# Tuning an antibody Fv against an acetylserotonin O-methyltransferase dimerisation domain-containing protein

The target, from Chloroflexota: MSTNNGNNCHPQKDIDLDLLIFIERYATNLLKWDILTFFGHHPNNQQTAQDIALEIGRSYRAIRPELGDLAMLGILNKFDNHNQPKYQLTSNPALRSLTLKFSRGKPSVSSLQDRAFIS

The starting Fv, numbered sequentially along each chain: VH: EVQLVESGGGLVQPGRSLRLSCTTSGFTLSSYAMSWFRQAPGKGLEWVGFIRTKGSGGTAEYAAFVKGRFTISRDDSRSIAYLQMTSLKPEDTAVYYCSRPGENGYLFGYWGQGTLVTVSS VL: DILMTQTPLSLSVTPGQPASISCKSSQSLLLSDGDSLLYWYLQKPGQSPQLLIYEDDVRASGVPERFSGSGSGTDFTLKIRRVEAEDVGVYYCMQSLQDPPTFGQGTKVEIK

Predicted starting complex, target first:
């Protein structure tokens, strides 16, 4: 028997407009998608690009500029740490809630497919 | 010392299944994404797929040739990564390698010795 | 997929002489910050691949100075200043900018 009533499941056919706007603004490529998924699973973590790269299976050189872009957009906070900046998810409650939703569900937005998923 | 040891290879008939293991030591597996590659005899290297850490969603990605036949998984408590292969074909004959990122987050810095899978009647 | 094309596919070198291997990608490997994300691997006979060069020109730990990488965008070169007997094997370039990561066909280096 399904346990999807109320607080466990959101139907995949409904369009979550806030989530669509979130994806369009922040998850604009595969690397940003992976970074945001990581922070959705660790919303209180503060980590370097190198540490994040090891977990998401990407090159730290590939994700470093993407982390910078996300910090400029305000979804991540960037903290100086000599030669290795650390990144953390924003304290903004609405954006944190959307990041958690993003990382837990599979978006039904077919227009966000990139060529890595097709090939 | 970082070590990756692949096992579980062997001779198998087409259409059958086989599970490969990548036994790891010298590092905490739960902190690392893990990749699989293969190399057909006398041929070049080919990426099979990878699995992210559970802290990054625990999801895997696969090469197109896999077509749903292979599954990558991990058992962090035992320090083992797996490649489950089903519906094996002769063209899957290869040495299979697992690989871990290097210390600074560069991809494919450590490789195991490989395990040979031969798919033949 | 990004196609990686190596030339030559086979190279026979007198010990102490230089060797040069070309790798061309079907798409640019430039990152948004201007660096190129290209790797070089050596697979010695009977061994697994080992990383030689990452980010087109940075030597991995323990790699002798006689190995150097150069290039940018779509055209890359691995050079061995003075080939030694231990350098025999198959050299691969690899990109991991886009999924799937892809390798060149390999360049077999032999001593004549």
């Amino acid at each position: 028997m399904s346990t999807n009533n109320g607080n466990n499941c959101h139907p995949q056919k409904d369009i979550d407009l806030d989530l669509l706007i979130f994806i369009e603004r922040y998850a604009t490529n595969l690397l940003k998608w992976d970074i945001l998924t990581f922070f959705g699973h660790h919303p209180n973590n503060q980590q370097t690009a190198q540490d994040i790269a090891l977990e998401i299976g990407r090159s730290y050189r590939a994700i470093r500029p993407e982390l910078g872009d996300l910090a400029m957009l305000g979804i991540l906070n960037k903290f100086d740490n000599h030669n290795q900046p650390k990144y953390q998810l924003t304290s903004n409650p609405a954006l944190r809630s959307l990041t958690l939703k993003f990382s837990r569900g599979k978006p039904s937005v077919s227009s966000l497919q990139d060529r890595a998923f097709i090939s | 010392e970082v070590q990756l040891v692949e096992s579980g290879g062997g001779l198998v008939q087409p259409g059958r299944s086989l599970r490969l293991s990548c036994t790891t030591s010298g590092f905490t597996l739960s902190s690392y994404a893990m990749s699989w590659f293969r190399q057909a005899p006398g041929k070049g290297l080919e990426w099979v797929g990878f699995i992210r850490t559970k802290g990054s969603g625990g999801t895997a990605e696969y090469a197109a040739f896999v077509k749903g036949r292979f599954t990558i998984s991990r058992d962090d408590s035992r320090s083992i990564a797996y490649l489950q292969m089903t519906s094996l074909k002769p063209e899957d004959t290869a040495v299979y390698y697992c690989s871990r990122p290097g210390e600074n987050g560069y991809l494919f810095g450590y490789w195991g010795q490989g395990t040979l899978v031969t798919v033949s009647s | 997929d990004i196609l990686m094309t190596q030339t030559p596919l086979s190279l026979s070198v007198t010990p102490g002489q230089p060797a040069s291997i070309s790798c061309k990608s079907s798409q640019s490997l430039l990152l948004s910050d201007g660096d190129s994300l290209l790797y070089w691997y050596l697979q010695k006979p009977g061994q697994s691949p080992q990383l030689l060069i990452y980010e087109d020109d940075v030597r991995a730990s323990g790699v002798p100075e006689r190995f150097s990488g150069s290039g940018s965008g779509t055209d890359f070169t691995l050079k061995i200043r003075r080939v030694e007997a231990e350098d025999v094997g198959v050299y691969y370039c690899m990109q991991s900018l886009q999924d799937p990561p892809t390798f060149g066909q390999g360049t077999k280096v032999e001593i004549k």

All structures and binding outcomes here are computed predictions, not measurements.

## The heavy-chain loops

Problem: Heavy A33 in CDR-H1 shares a backbone hydrogen bond with target L54, while heavy Y106 in CDR-H3 rests against target Y60 and hydrogen-bonds to it. What does heavy A33→G + heavy Y106→F do?

Solution: It is predicted to bind far worse than the starting design, which remains our reference. The mutant has no reliable placement on the target. Glycine may loosen the bonded backbone, and phenylalanine lacks tyrosine's hydroxyl.

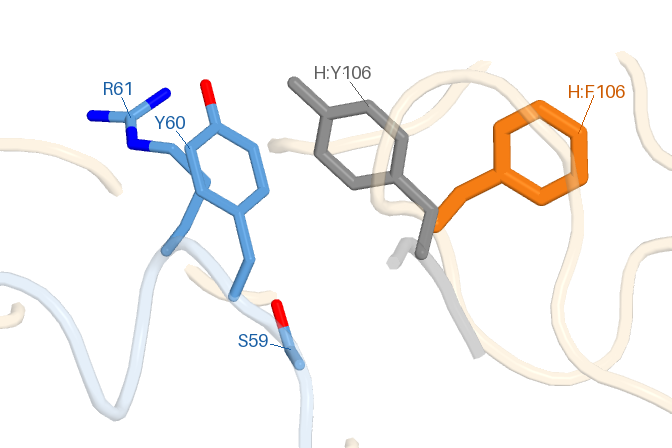
Heavy Y106→F, overlaid on the reference pose near target S59, Y60 and R61, with the old side chain gray, the new one orange and the target blue. Dashes in these pictures mark polar contacts in a single prediction; some don't hold up in repeat predictions, and the text doesn't count them.

Problem: Heavy Y32 leans on target L54, and heavy L107 lies against target R58 and S59. How does heavy Y32→F + heavy L107→I fare?

Solution: Predicted binding is reduced. Heavy F32 still meets L54, but heavy I107 trades S59 for target G57. Isoleucine branches closer to the backbone than leucine and may fit this target loop less well.

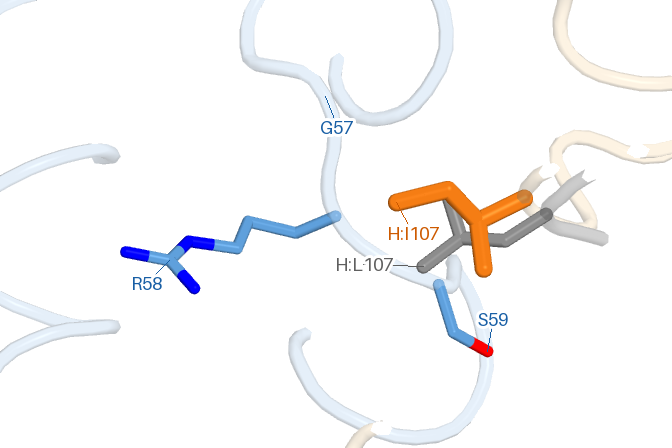
Heavy L107→I beside target G57, R58 and S59.

Problem: Heavy F50 in CDR-H2 covers target G57, and heavy G105 hydrogen-bonds to target Y60, backbone to backbone. What about heavy F50→Q + heavy G105→I?

Solution: The pair is predicted to weaken binding greatly, and the docking becomes uncertain. Glutamine gives up a flat surface suited to lying against glycine, while isoleucine may crowd the close backbone approach.

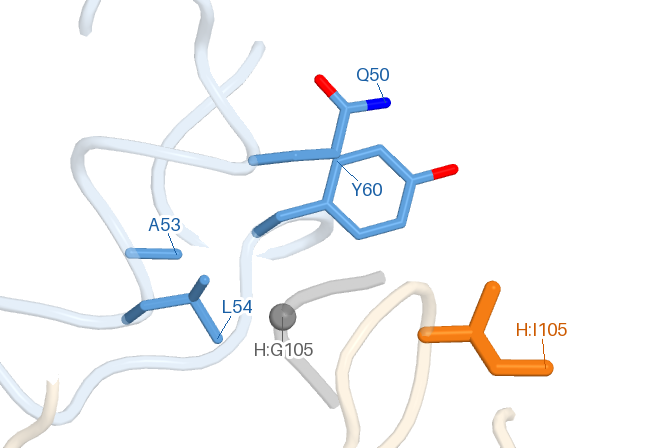
Heavy G105→I, overlaid on the reference pose near target Q50, A53, L54 and Y60.

Problem: Heavy T53 nestles against target E55, hydrogen-bonding to its backbone and side chain. With heavy Y32 on target L54 next door, what follows from heavy Y32→L + heavy T53→Y?

Solution: This mutant is predicted to bind much worse, with no dependable pose. Tyrosine probably cannot reproduce threonine's short-range bonds, and leucine removes the ring beside L54.

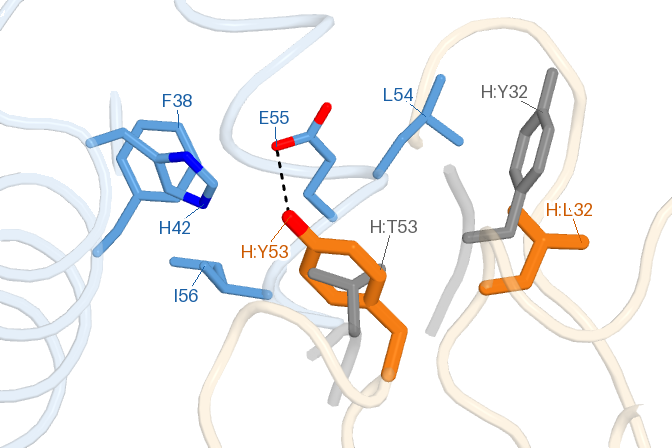
Heavy Y32→L + heavy T53→Y near target F38, H42, L54, E55 and I56.

Problem: Heavy S31 only grazes target L54 and E55, while heavy F50 sits over target G57. What comes of heavy S31→A + heavy F50→N?

Solution: Predicted binding falls sharply, and again the complex is poorly defined. Losing the phenyl ring is the likelier cause, given how little serine touched, though neither mutation is tested alone.

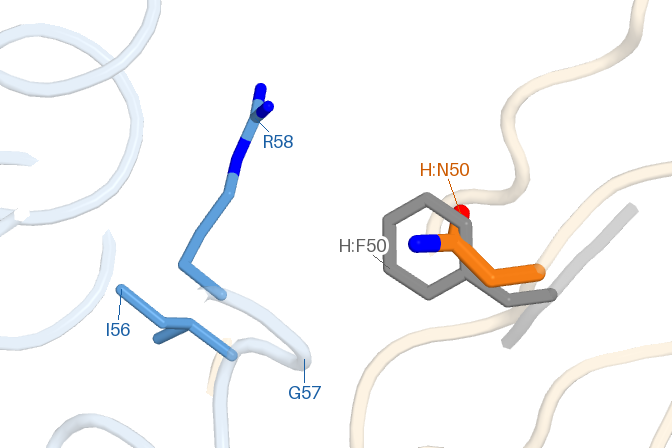
Heavy F50→N beside target I56, G57 and R58.

## The edges of the interface

Problem: Light D35 in CDR-L1 forms a salt bridge with target R61, and heavy S31 skims target L54 and E55. What happens with heavy S31→R + light D35→V?

Solution: Predicted binding is improved, and this mutant becomes the reference. Light V35 now rests against R61, while heavy R31 stays peripheral. Heavy T53 loses a hydrogen bond to the target E55 backbone, and heavy Y106 stops pressing on target Y60.

The contacts do not clearly explain the gain. With light D33 and light E55 already pairing with R61, another acid may be dispensable, and valine can cover arginine's nonpolar stem.

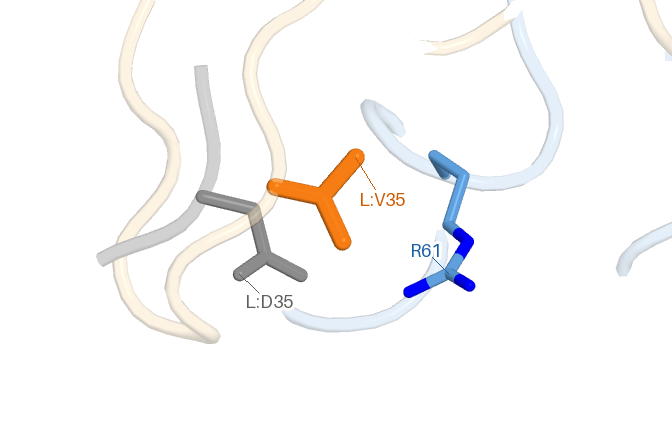
Light D35→V beside target R61.

Problem: Heavy S56 now brushes target T37, F38, H41, H42, E55 and I56, and heavy G102 just reaches target L54. What is the effect of heavy S56→G + heavy G102→N?

Solution: The change is predicted to strengthen binding, so this mutant takes over as the reference. Both new residues touch the target only lightly. However, heavy R52 gains a hydrogen bond to the target I56 backbone, and heavy T53 recovers its lost bond to the E55 backbone. Glycine may let CDR-H2 settle closer, even though this brings heavy E61 near the like-charged target D34.

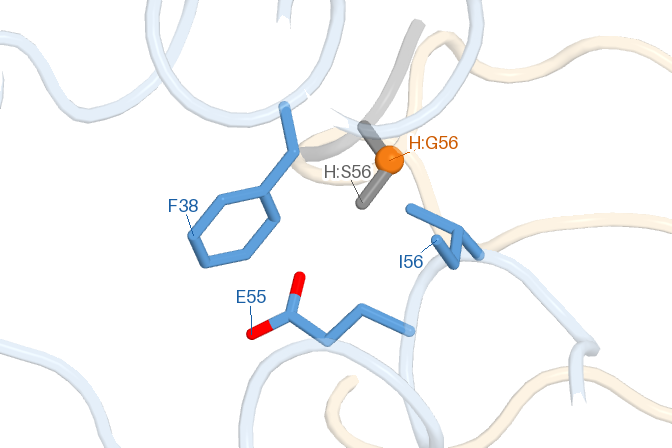
Heavy S56→G near target F38, E55 and I56.

## CDR-H3 and the light chain

Problem: Heavy T59 has no lasting target contact, whereas heavy L107 lines target R58 and S59. How does heavy T59→E + heavy L107→N compare?

Solution: It is predicted to bind far worse, and no trustworthy pose emerges. Asparagine is roughly leucine's size but polar, so lost hydrophobic packing is a plausible cause. The added negative charge could also contribute.

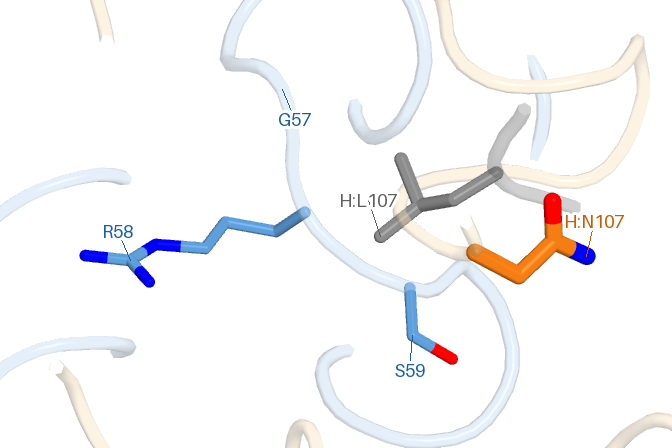
Heavy L107→N beside target G57, R58 and S59.

Problem: Heavy G105 bonds to the target Y60 backbone, and light L37 lies against target R61 and A62. What does heavy G105→A + light L37→Q bring?

Solution: Predicted binding is reduced. Heavy A105 touches target L54 and Y60 but loses the backbone bond. Light Q37 swaps its packing for a hydrogen bond to target S59, and light L31 picks up A62. The new contacts apparently do not repay the old ones.

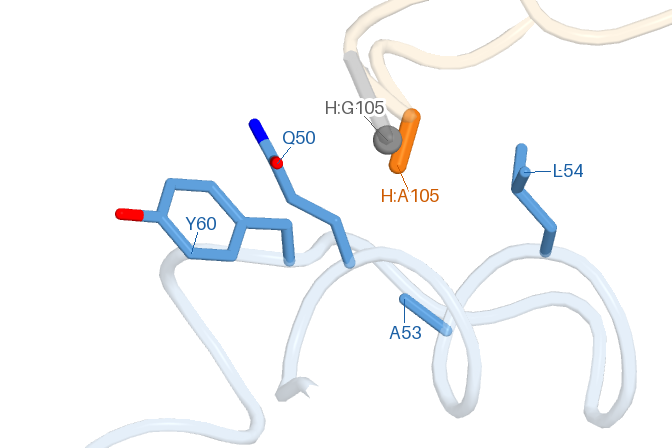
Heavy G105→A among target Q50, A53, L54 and Y60.

Problem: Heavy Y106 now only grazes target Y60, and light L31 leans on target R61. What results from heavy Y106→P + light L31→I?

Solution: The pair is predicted to weaken binding. Light I31 keeps its contact, but heavy P106 has no steady partner, and neighboring heavy G105 loses its bond to Y60. Proline may reshape the loop. Heavy E61 moves away from target D34, evidently without making up the loss.

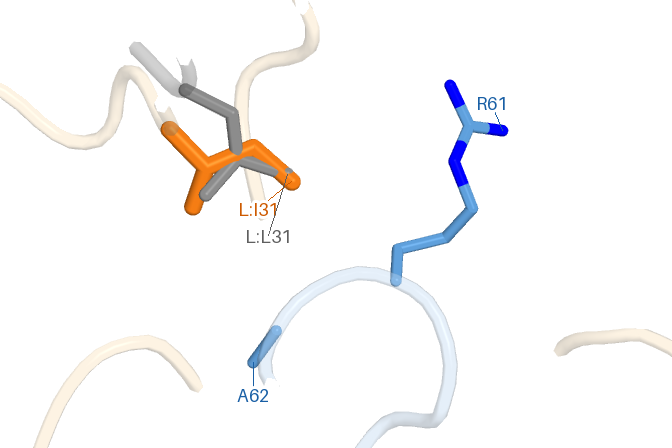
Light L31→I beside target R61 and A62.

Problem: Light V35 rests on target R61, and light S96 in CDR-L3 skims target S59. What about light V35→T + light S96→T?

Solution: Predicted binding is essentially unchanged, and the reference stays. Both threonines make only glancing contact, light T35 with R61 and light T96 with S59. Valine's packing therefore seems to matter little in itself.

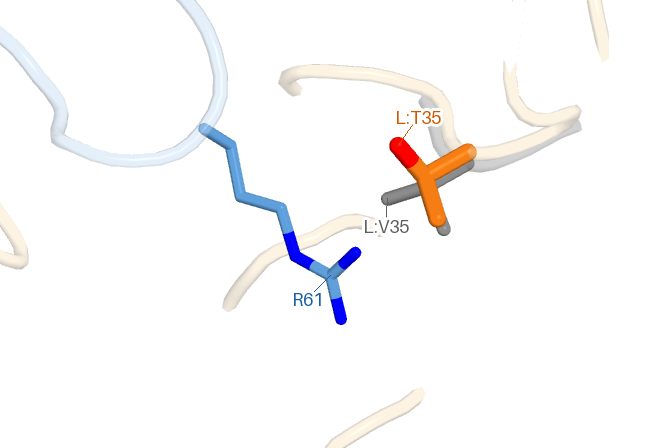
Light V35→T beside target R61.

## CDR-H2 and its surroundings

Problem: Heavy T53 grips target E55, and the backbone of heavy G55 hydrogen-bonds to target H42. How does heavy T53→R + heavy G55→F turn out?

Solution: Predicted binding drops steeply, leaving the Fv without a well-defined position. Arginine could in principle pair with E55, but like the earlier tyrosine it may be too large here. Phenylalanine may also strain a turn built around glycine.

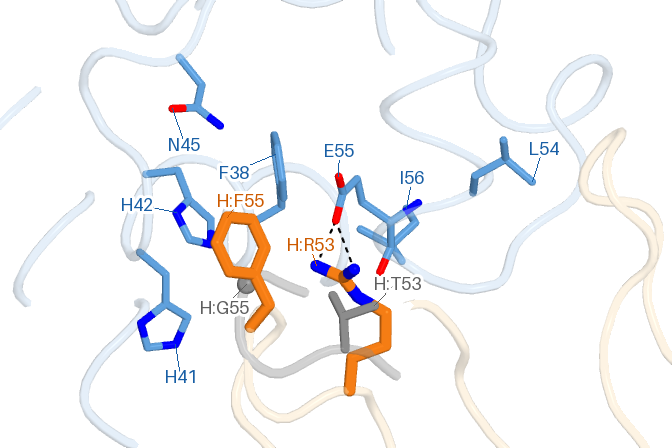
Heavy T53→R + heavy G55→F near target F38, H41, H42, E55 and I56.

Problem: Heavy F50 covers target G57, and light V35 meets target R61. What happens with the larger side chains of heavy F50→W + light V35→Y?

Solution: The mutant is predicted to bind much worse. Heavy W50 reaches target I56 as well as G57, light Y35 stays on R61, heavy Y106 returns to target Y60, and heavy E61 leaves target D34. These favorable-looking changes do not explain the loss. One possibility is that the bulkier rings fit awkwardly.

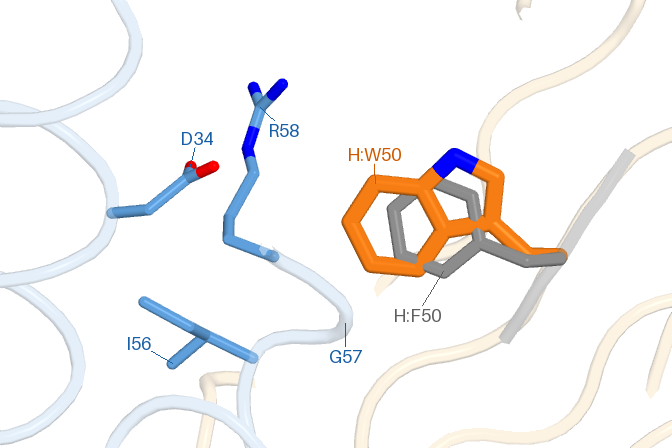
Heavy F50→W near target D34, I56, G57 and R58.

Problem: Heavy G56 brushes target T37, F38, E55 and I56, while heavy N104 skims target Q50 and Y60. What does heavy G56→S + heavy N104→K do?

Solution: It is predicted to weaken binding. Heavy K104 keeps the same faint contacts, and the restored serine also grazes target H41 and H42. Heavy E61 withdraws from target D34, but heavy T53 loses a bond to the E55 backbone. This mirrors the earlier switch to glycine and supports a preference for it, although lysine may share the blame.

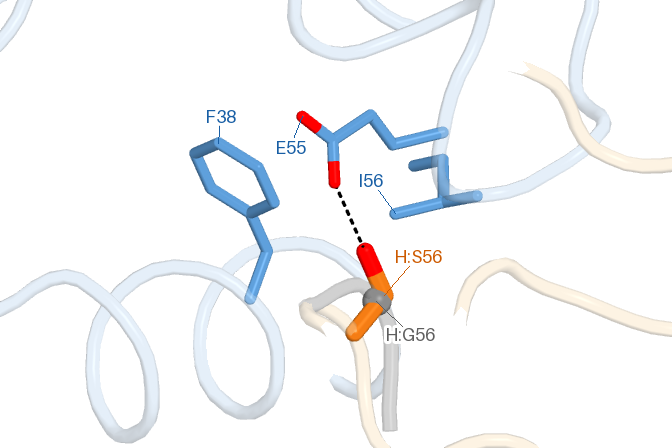
Heavy G56→S near target F38, E55 and I56.

## Around target L54, Y60 and R61

Problem: Light E55 in CDR-L2 lies against target R61 and forms a salt bridge with it, while heavy N104 lightly touches target Q50 and Y60. How does heavy N104→H + light E55→W fare?

Solution: Predicted binding is reduced. Heavy H104 remains peripheral, and light W55 contacts both Y60 and R61. The salt bridge is gone, as is the backbone bond from heavy G105 to Y60, and aromatic packing seems a poor substitute.

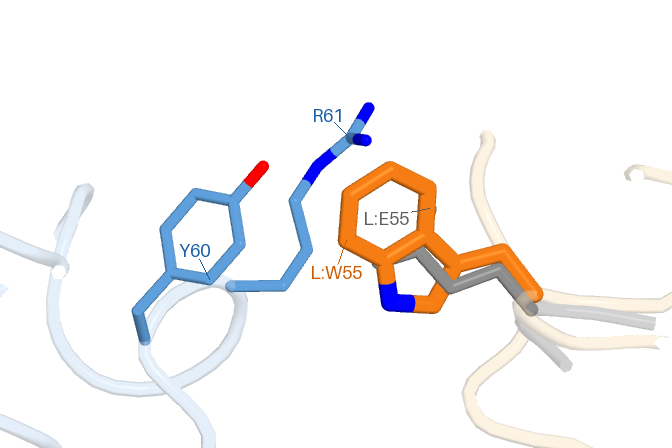
Light E55→W beside target Y60 and R61.

Problem: Heavy A33 bonds to the target L54 backbone, and light V35 rests against target R61. What follows from heavy A33→T + light V35→D?

Solution: This mutant is predicted to bind far worse. Light D35 restores its salt bridge, and heavy Y106 regains packing against target Y60. Heavy T33 loses the L54 bond, instead touching target G57 and bonding to its backbone. Since the starting design accommodated aspartate, threonine displacing CDR-H1 is the stronger suspect.

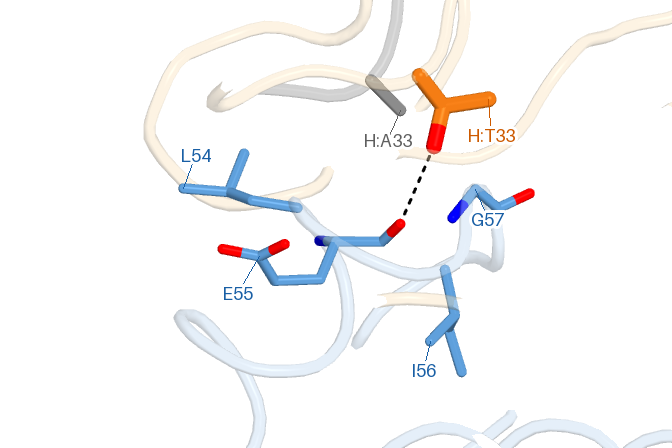
Heavy A33→T near target L54, E55, I56 and G57.

Problem: Heavy N104 grazes target Q50 and Y60, and heavy G105 bonds to the Y60 backbone. What comes of heavy N104→L + heavy G105→L?

Solution: Predicted binding is greatly reduced. Neither leucine holds a steady target contact, and light L37 loses target A62. Together with the alanine and isoleucine mutants, this suggests that heavy position 105 has little room for a side chain.

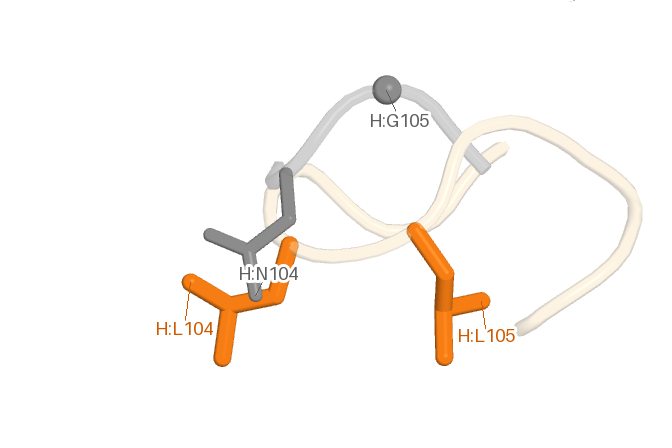
Heavy N104→L + heavy G105→L, with the reference overlaid on the mutant's pose and no target residues drawn.

## The whole interface

The best design carries heavy S31→R + heavy S56→G + heavy G102→N + light D35→V. It is predicted to bind far better than the start, with a confidently modelled interface.

Its sequences: VH: EVQLVESGGGLVQPGRSLRLSCTTSGFTLSRYAMSWFRQAPGKGLEWVGFIRTKGGGGTAEYAAFVKGRFTISRDDSRSIAYLQMTSLKPEDTAVYYCSRPNENGYLFGYWGQGTLVTVSS VL: DILMTQTPLSLSVTPGQPASISCKSSQSLLLSDGVSLLYWYLQKPGQSPQLLIYEDDVRASGVPERFSGSGSGTDFTLKIRRVEAEDVGVYYCMQSLQDPPTFGQGTKVEIK

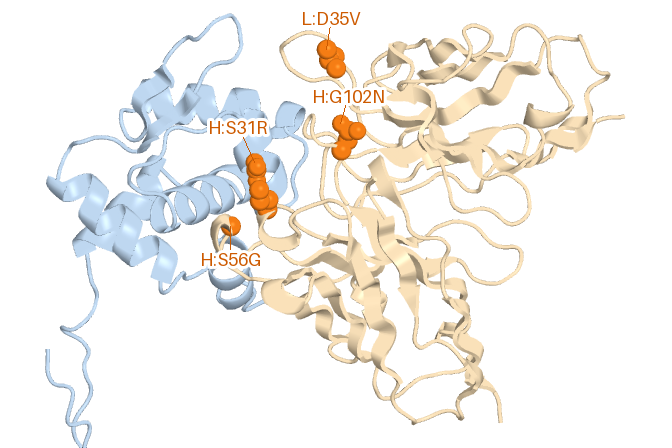
The final complex, with the target pale blue, the binder pale orange and the side chains that differ from the start as orange spheres.

Because every mutant changes a pair of residues, single-position preferences are inferences. The predictions favor a close backbone fit along target L54 to Y60. That means alanine at heavy 33 against L54, threonine at heavy 53 against E55, and glycine at heavy 105 against Y60, with glycines at heavy 55 and 56 shaping CDR-H2. Heavy Y32 on L54, heavy F50 over G57 and heavy L107 along R58 and S59 supply well-matched packing.

The favored design also keeps salt bridges from heavy R52 to target D34, light D99 to target R58, and light D33 and E55 to target R61. Leucines at light 31 and 37 flank R61, while a small, uncharged valine or threonine suits light 35.

The predictions argue against bulk at the close backbone contacts, polar replacements for heavy F50 or L107, proline at heavy 106, and trading the light E55 salt bridge for a large ring.